Researcher: How does a nanobody grip a surface where greasy helix side chains and aromatic rings lie among acidic residues? The target is a DUF1857 domain-containing protein from Burkholderiaceae.

Target sequence: MLELTHTLPVNRVNHPELTLEQLWSGLMLRVIEPTLFTVGLDRADILTQTNEGCRRALHFGEHVVHDTVTLVKHHRIEFVTDPTDNAPSGRLLIEVEGEVGDALKLTFSYATEFPEASNDEERGLLEMIKSAYMAADEDTIRIIREHALMVRH

Starting nanobody, numbered sequentially rather than by an antibody scheme: QVQLVESGGGSVQPGGSLRLSCVVSGYTSDLNLRGWFRQVPGKGLEWVSGIAWGQDYTYYADSVKGRFTISQDNAKNTVYLQMNSLKPEDTAMYYCAAMSFFPTVSLDDSYWGKGTQVTVSS

A model of the two together, with the target as the first chain:
């Protein structure tokens, strides 16, 4: 089992401030247009969609992974992937904390059912995976900020 | 067949610099993470740095932050590790690795090079 939780500030010094609405709009973009955010993702098909979530087919080269997205507007988004013959189920929970300025934060929580590492190679790969999750989360905020800037003008 | 070939290792005095290269052949589009690992004889494998292939998402172990820089040239299917301010404790065999990273993909999709030796001594 790989588990990782970390919290990032949304607003940083020397950047235009993002509002909660702009942040949420950017998070919805990650749900609907995930190729802008997800490393190695070639295409995403939105199979069903409601105000409370959606079902997606995610294409990573030859692999197709299905997930179920559940959301509560301005508060949280949960991504749960289906297991496959070659890959375990995984979960990502994104939680919005605060509403304005320096209080506005995102907490990313990952849980993936990887087998317990049995050698140094597997332990090293798990460390690289954790670092990739953390980098992707930093980039999620960067991309949301860039999107908000383009929409303004 | 996926193959990874490291080069650029060698001997250098403390404070010196080296640049490692890793050329990947037989690449498929699902090998979306690349990284560098190192091993001191008699010790375990230590992760050093990683990069998302095709994007500039880089990350580093605490022991090398500010001294090492990972980069890529997509056209050459090559990953680099620029190592500056080298210390004797950086002496190790350095390995390049490539893997598929998806939220739910098995670790059995990883590929490793044979390594290149870095020695830092006066």
């Amino acid at each position: 089992m790989l588990e990782l939780t970390h919290t990032l500030p949304v607003n940083r010094v020397n950047h235009p401030e993002l509002t909660l609405e702009q942040l949420w709009s950017g998070l919805m973009l990650r749900v609907i247009e995930p190729t802008l955010f997800t490393v190695g993702l070639d295409r995403a098909d939105i199979l069903t969609q409601t105000n409370e979530g959606c079902r997606r087919a995610l294409h990573f080269g030859e692999h197709v992974v299905h997930d179920t997205v559940t959301l509560v507007k301005h508060h949280r988004i949960e991504f749960v992937t289906d297991p496959t013959d070659n890959a375990p189920s995984g979960r990502l929970l994104i939680e919005v904390e605060g509403e304005v300025g320096d209080a506005l934060k995102l907490t990313f929580s990952y849980a993936t059912e990887f087998p317990e590492a049995s050698n140094d190679e597997e332990r090293g790969l798990l460390e690289m995976i954790k670092s990739a999750y953390m980098a992707a989360d930093e980039d999620t905020i960067r991309i949301i900020r860039e999107h908000a800037l383009m929409v303004r003008h | 067949q996926v193959q990874l070939v490291e080069s650029g290792g060698g001997s250098v005095q403390p404070g010196g610099s080296l640049r490692l290269s890793c050329v990947v052949s037989g690449y498929t589009s699902d090998l979306n993470l690349r990284g560098w690992f190192r091993q001191v004889p008699g010790k375990g494998l230590e992760w050093v740095s990683g990069i998302a292939w095709g994007q500039d998402y880089t990350y580093y172990a605490d022991s090398v932050k500010g001294r090492f820089t990972i980069s890529q040239d997509n056209a050459k299917n090559t990953v680099y590790l620029q190592m500056n301010s080298l210390k004797p404790e950086d002496t190790a065999m350095y390995y390049c690795a490539a893997m598929s990273f998806f939220p739910t993909v098995s670790l059995d999709d990883s590929y490793w090079g044979k390594g290149t030796q870095v020695t830092v001594s006066s």

Modeller: It has to cover the nonpolar surface without stranding charges. All structures and binding outcomes here come from computation, not measurement. Initially, the binder's framework lies against the target helix bearing Leu125 and Met128, while CDR3 reaches toward the target's Phe60.

Researcher: Is the T104S design a stronger binder?

Modeller: No, predicted binding is about the same. In CDR3, Thr104 rests against the target's Thr81, whereas serine only grazes Thr81, Ala87 and Gly90. The methyl group seems dispensable. We keep the starting sequence as the working design.

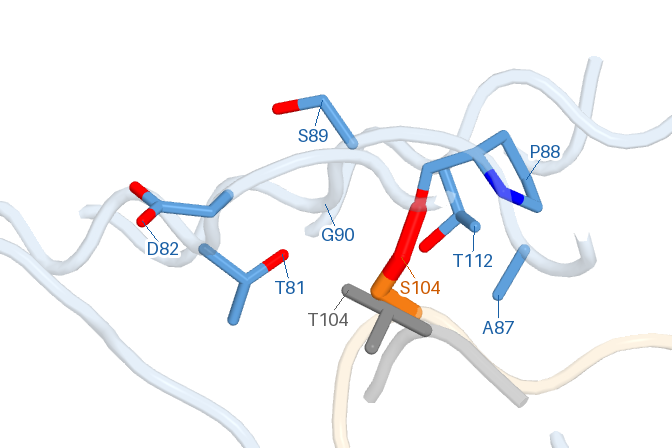
T104S near the target's Thr81, Ala87 and Gly90, with the old side chain gray, the new one orange and target residues blue. Each close-up shows one of several predicted models, with close polar atoms joined by dashes; the description keeps to bonds found in a majority of the models.

Researcher: What does F102Y do to binding strength?

Modeller: Predicted strength is essentially unaffected. This CDR3 ring stays against the target's Phe60 and swaps His63 for Val65. The added hydroxyl brings no evident gain, so Phe102 stays.

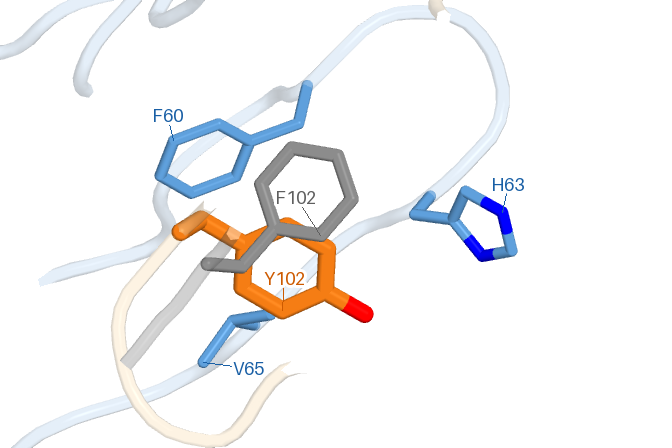
F102Y with the target's Phe60, His63 and Val65.

Researcher: Is Y57K likely to harm binding?

Modeller: No, it is predicted to help. Tyr57 in CDR2 lies on the target's Val39 and hydrogen-bonds to Asp139. Lysine keeps the Val39 contact and forms a salt bridge with Asp139, which presumably outweighs the target's positive Arg142 nearby. This becomes the working design.

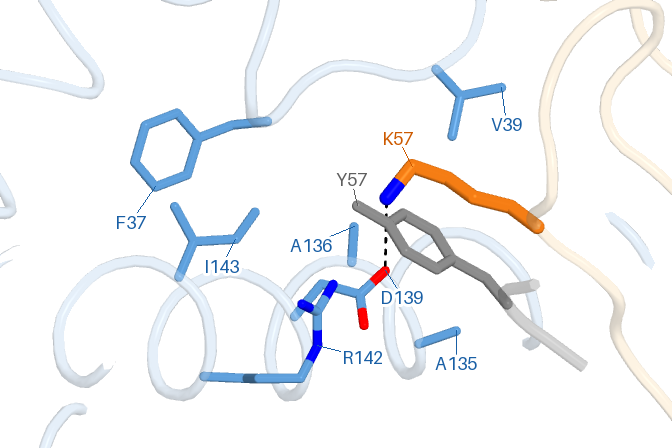
Y57K with the target's Val39, Asp139 and Arg142.

Researcher: Does Y59D make a better or a worse binder?

Modeller: A far worse one, by prediction. Tyr59 in CDR2 covers the target's Ser131, Ala132 and Ala135. Aspartate hydrogen-bonds to Ser131 but leaves both alanines, and a short, charged group is probably poor cover for their methyls. We retain tyrosine.

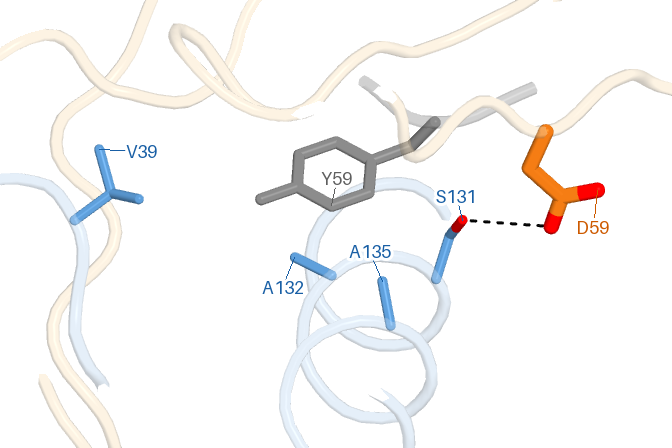
Y59D with the target's Ser131, Ala132 and Ala135.

Researcher: Does G50A reduce affinity?

Modeller: Yes, computed affinity falls sharply. Gly50 in CDR2 just brushes the target's Met128, and alanine finds no lasting contact. The binder shifts, and its Tyr59 loses the target's Ser131 and Ala132. Even a methyl may disturb the seating here, so glycine stays.

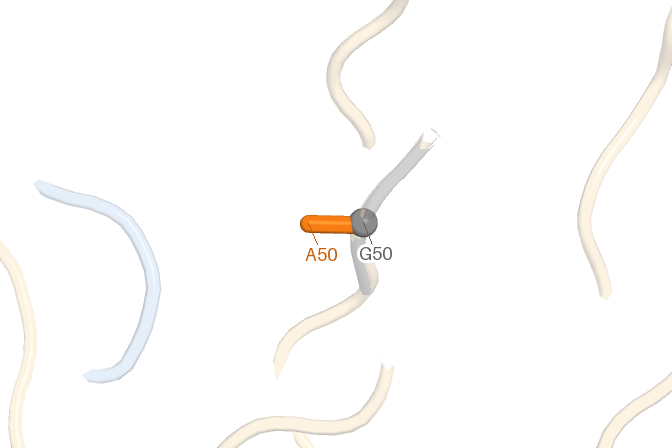
G50A, with the old binder laid onto the new pose and no target residue close enough to draw.

Researcher: So if I introduce D108P, does binding go down?

Modeller: Yes, it drops in the prediction. Asp108 in CDR3 sits near the target's like-charged Glu122, while proline has no persistent contact. Removing repulsion should help, so the contacts don't explain this; proline may constrain the loop awkwardly. Asp108 remains.

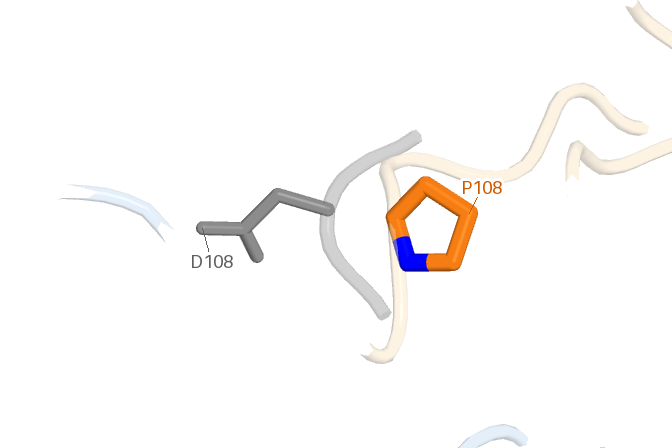
D108P, with the old binder laid onto the new pose and no target residue near enough to show.

Researcher: Is the D30W design a stronger binder?

Modeller: No, it is predicted to be much weaker. Asp30 in CDR1 touches the target's His63, and tryptophan adds Phe60. Elsewhere, the binder's Leu107 loses the target's Leu126, but the contacts hardly account for so large a fall. We keep aspartate.

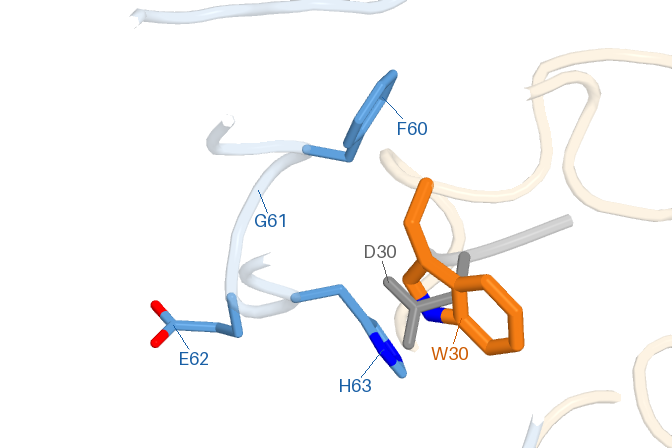
D30W with the target's Phe60 and His63.

Researcher: What is the impact of P103S?

Modeller: Modelled binding barely changes. Pro103 in CDR3 sits against the target's Phe60, while serine only skims Phe60, Thr81 and Tyr133. The proline ring appears nonessential, but the working design is unchanged.

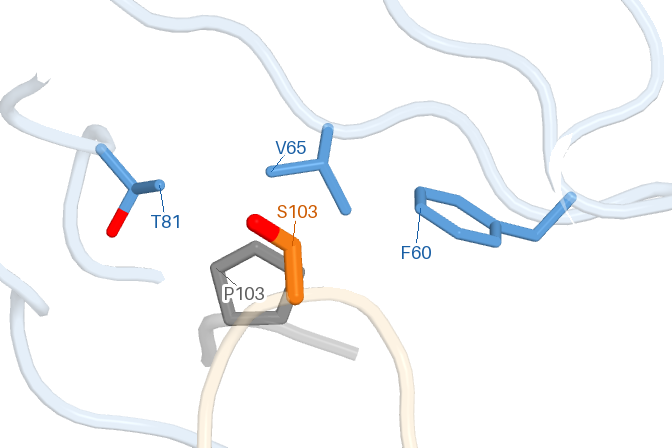
P103S with the target's Phe60, Val65 and Thr81.

Researcher: Is S106N likely to be harmful?

Modeller: No, the prediction is beneficial. In the working design, Ser106 of CDR3 hardly reaches the target's Asn86. Asparagine hydrogen-bonds to that residue's backbone, plausibly anchoring the loop, and the binder's Met99 gains contact with the target's Met128. We carry it forward alongside Lys57.

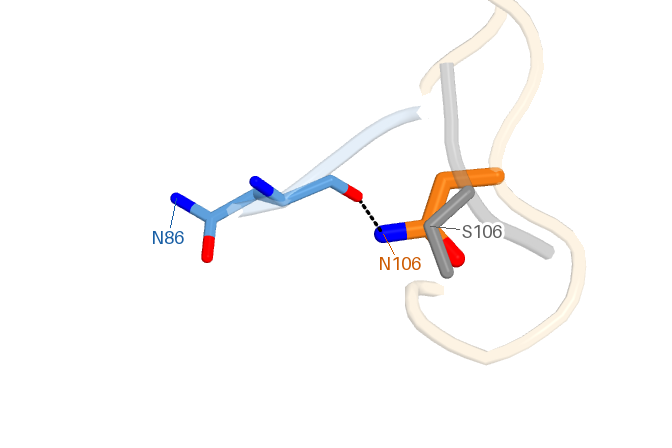
S106N with the target's Asn86.

Researcher: Better or worse with L107Y?

Modeller: Worse, as modelled. Leu107 in CDR3 nestles against the target's Glu122, Leu125 and Leu126. Tyrosine keeps Leu125 but trades the others for Phe114 and Ile129. The larger, flat ring probably fits less well than branched leucine, which stays.

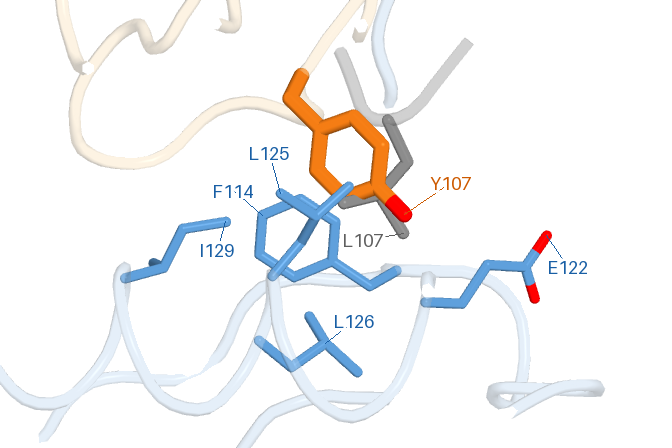
L107Y, with the old binder laid onto the new pose, beside the target's Phe114, Glu122, Leu125, Leu126 and Ile129.

Researcher: Does L107K reduce affinity?

Modeller: Yes, predicted affinity falls steeply. Lysine loses all of leucine's partners and touches only the target's Phe114, forming no salt bridge with Glu122. Together with tyrosine, this suggests the spot wants both leucine's shape and its nonpolar character. We leave it alone.

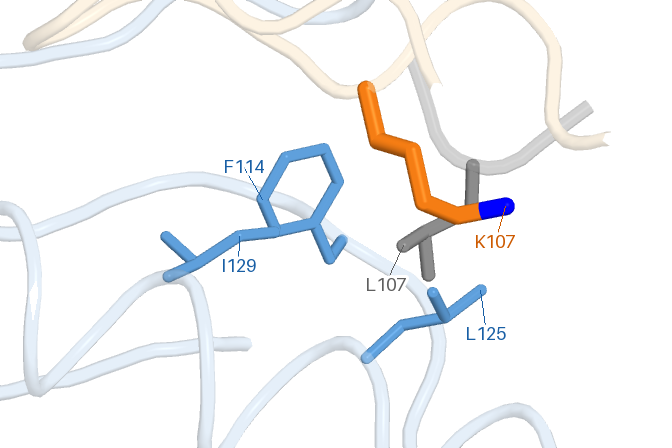
L107K, with the old binder laid onto the new pose, beside the target's Phe114, Leu125 and Ile129.

Researcher: If I introduce G50V and K57R together, does binding go down?

Modeller: Yes, it is expected to drop a long way. Valine presses on the target's Met128, which glycine only brushed. Arginine preserves the Asp139 salt bridge and adds a hydrogen bond to the backbone of the target's Phe37. Yet the binder shifts and loses contacts with the target's Leu125 and Ile129. The earlier G50A shift makes valine a suspect, but this design cannot separate the mutations. Neither is kept.

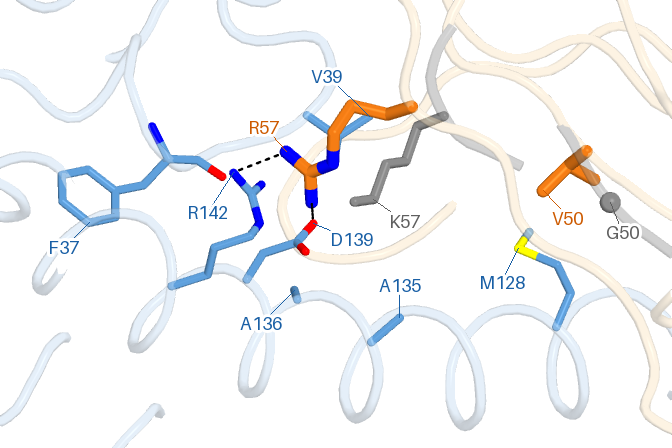
G50V and K57R with the target's Phe37, Met128 and Asp139.

Researcher: Is the S110A design a stronger binder?

Modeller: No, it is predicted to bind about as well. Alanine in CDR3 settles against the target's Leu125, which serine only grazed, but the binder's Met99 loses the target's Met128. Gains and losses may cancel. Ser110 stays.

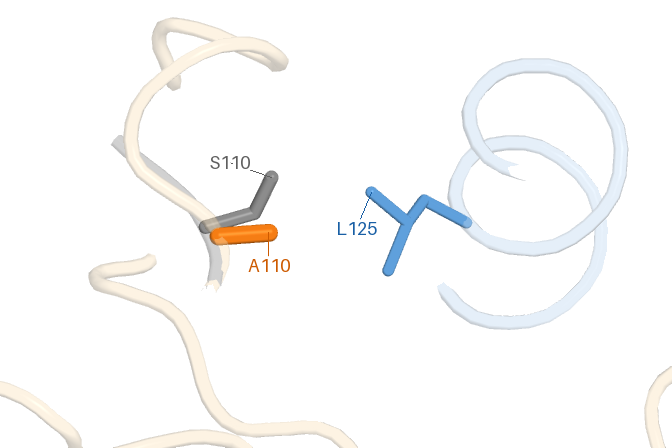
S110A with the target's Leu125.

Researcher: How does G35E affect binding strength?

Modeller: Predicted strength decreases greatly. Gly35, at the end of CDR1, lightly touches the target's Met128. With glutamate there is no reliable bound arrangement, so its contacts are unknown. A side chain may simply not fit, and we keep glycine.

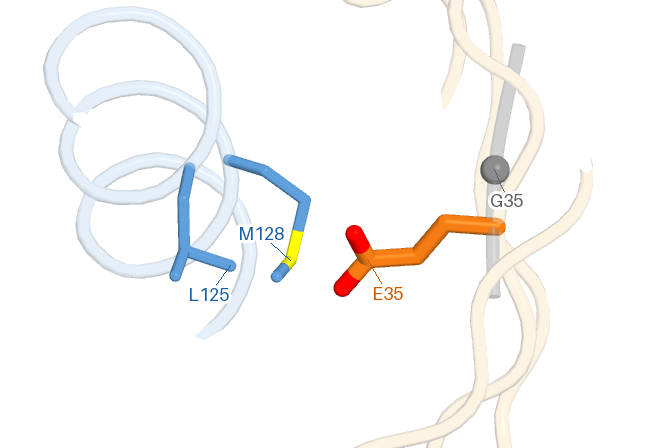
G35E with the target's Leu125 and Met128.

Researcher: Is G35S likely to be harmful?

Modeller: Yes, severely so in the prediction, and again the binder's placement is uncertain. Serine is small and neutral, so charge alone cannot explain both results. Glycine probably leaves room for the target's Met128 or permits a necessary backbone shape. It stays.

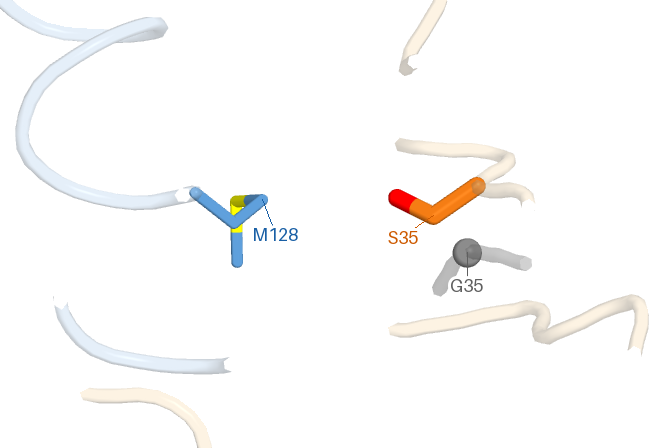
G35S with the target's Met128.

Researcher: Does N106G make the binder better or worse?

Modeller: Far worse, as computed. The hydrogen bond to the target's Asn86 backbone disappears, and glycine only glances off Thr112, Phe114 and Tyr133. Losing that anchor while adding flexibility may unsettle CDR3. We retain Asn106.

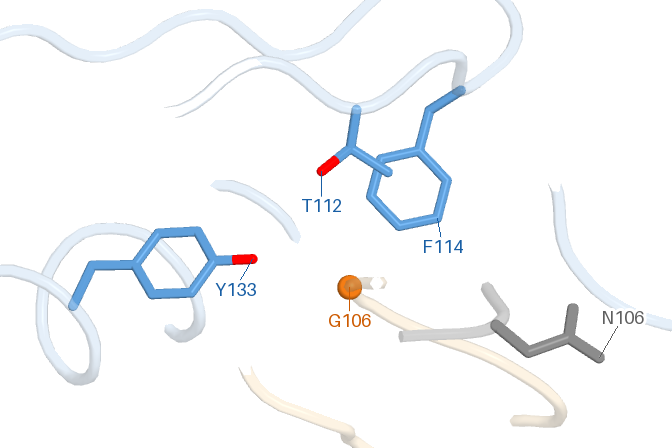
N106G, with the old binder laid onto the new pose, near the target's Thr112, Phe114 and Tyr133.

Researcher: Do S29Y and L31R together reduce affinity?

Modeller: No, predicted affinity increases. Neither original CDR1 residue holds a steady contact, nor does Tyr29. Arg31 forms a salt bridge with the target's Asp42, hydrogen-bonds to the Gly40 backbone and lies against Gly40 and Phe60, although the binder's Asp30 loses its hydrogen bond to the target's His63. Arginine offers a plausible explanation, but neither mutation appears alone, so the credit belongs to the pair. Both are kept.

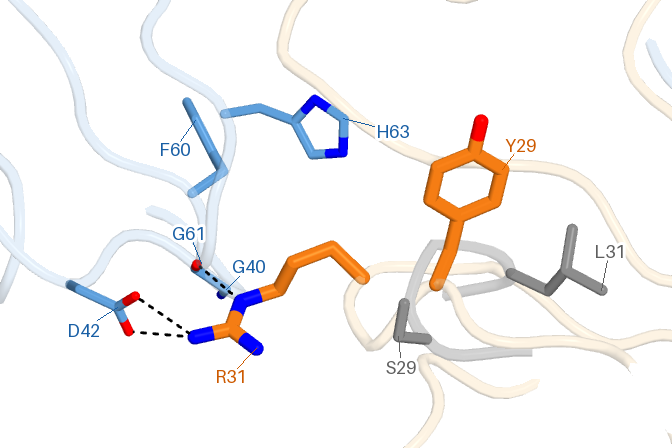
S29Y and L31R with the target's Gly40, Asp42, Phe60 and His63.

Researcher: Which design is best overall?

Modeller: That one, carrying S29Y, L31R, Y57K and S106N. It is predicted to bind far better than the start, with a confidently modelled interface.

Final sequence: QVQLVESGGGSVQPGGSLRLSCVVSGYTYDRNLRGWFRQVPGKGLEWVSGIAWGQDKTYYADSVKGRFTISQDNAKNTVYLQMNSLKPEDTAMYYCAAMSFFPTVNLDDSYWGKGTQVTVSS

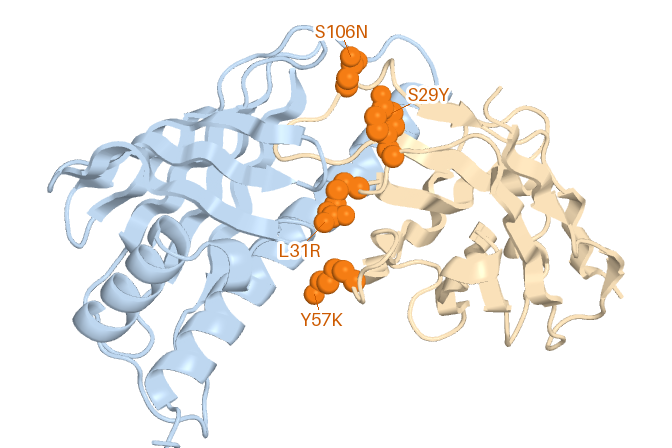
The whole final complex, with the target pale blue, the binder pale orange and side chains that differ from the start as orange spheres.

Researcher: What does this target want from a binder?

Modeller: The predictions favor nonpolar cover for its helical face from Leu125 to Ala135. The binder's Phe37, Trp47, Met99 and Trp112 supply that, though none is varied here, along with a ring at 59 and leucine at 107. An aromatic at 102 meets the target's Phe60.

Around that core, they favor polar groups with specific partners: Lys57 for the target's Asp139, Asn106 for its Asn86 backbone and, as introduced with Tyr29, Arg31 for its Asp42. Binder positions 103, 104 and 110 tolerate the small replacements considered.

They favor keeping glycine at binder positions 35 and 50, beside the target's Met128, and avoiding tryptophan at 30, aspartate at 59, glycine at 106, tyrosine or lysine at 107, and proline at 108.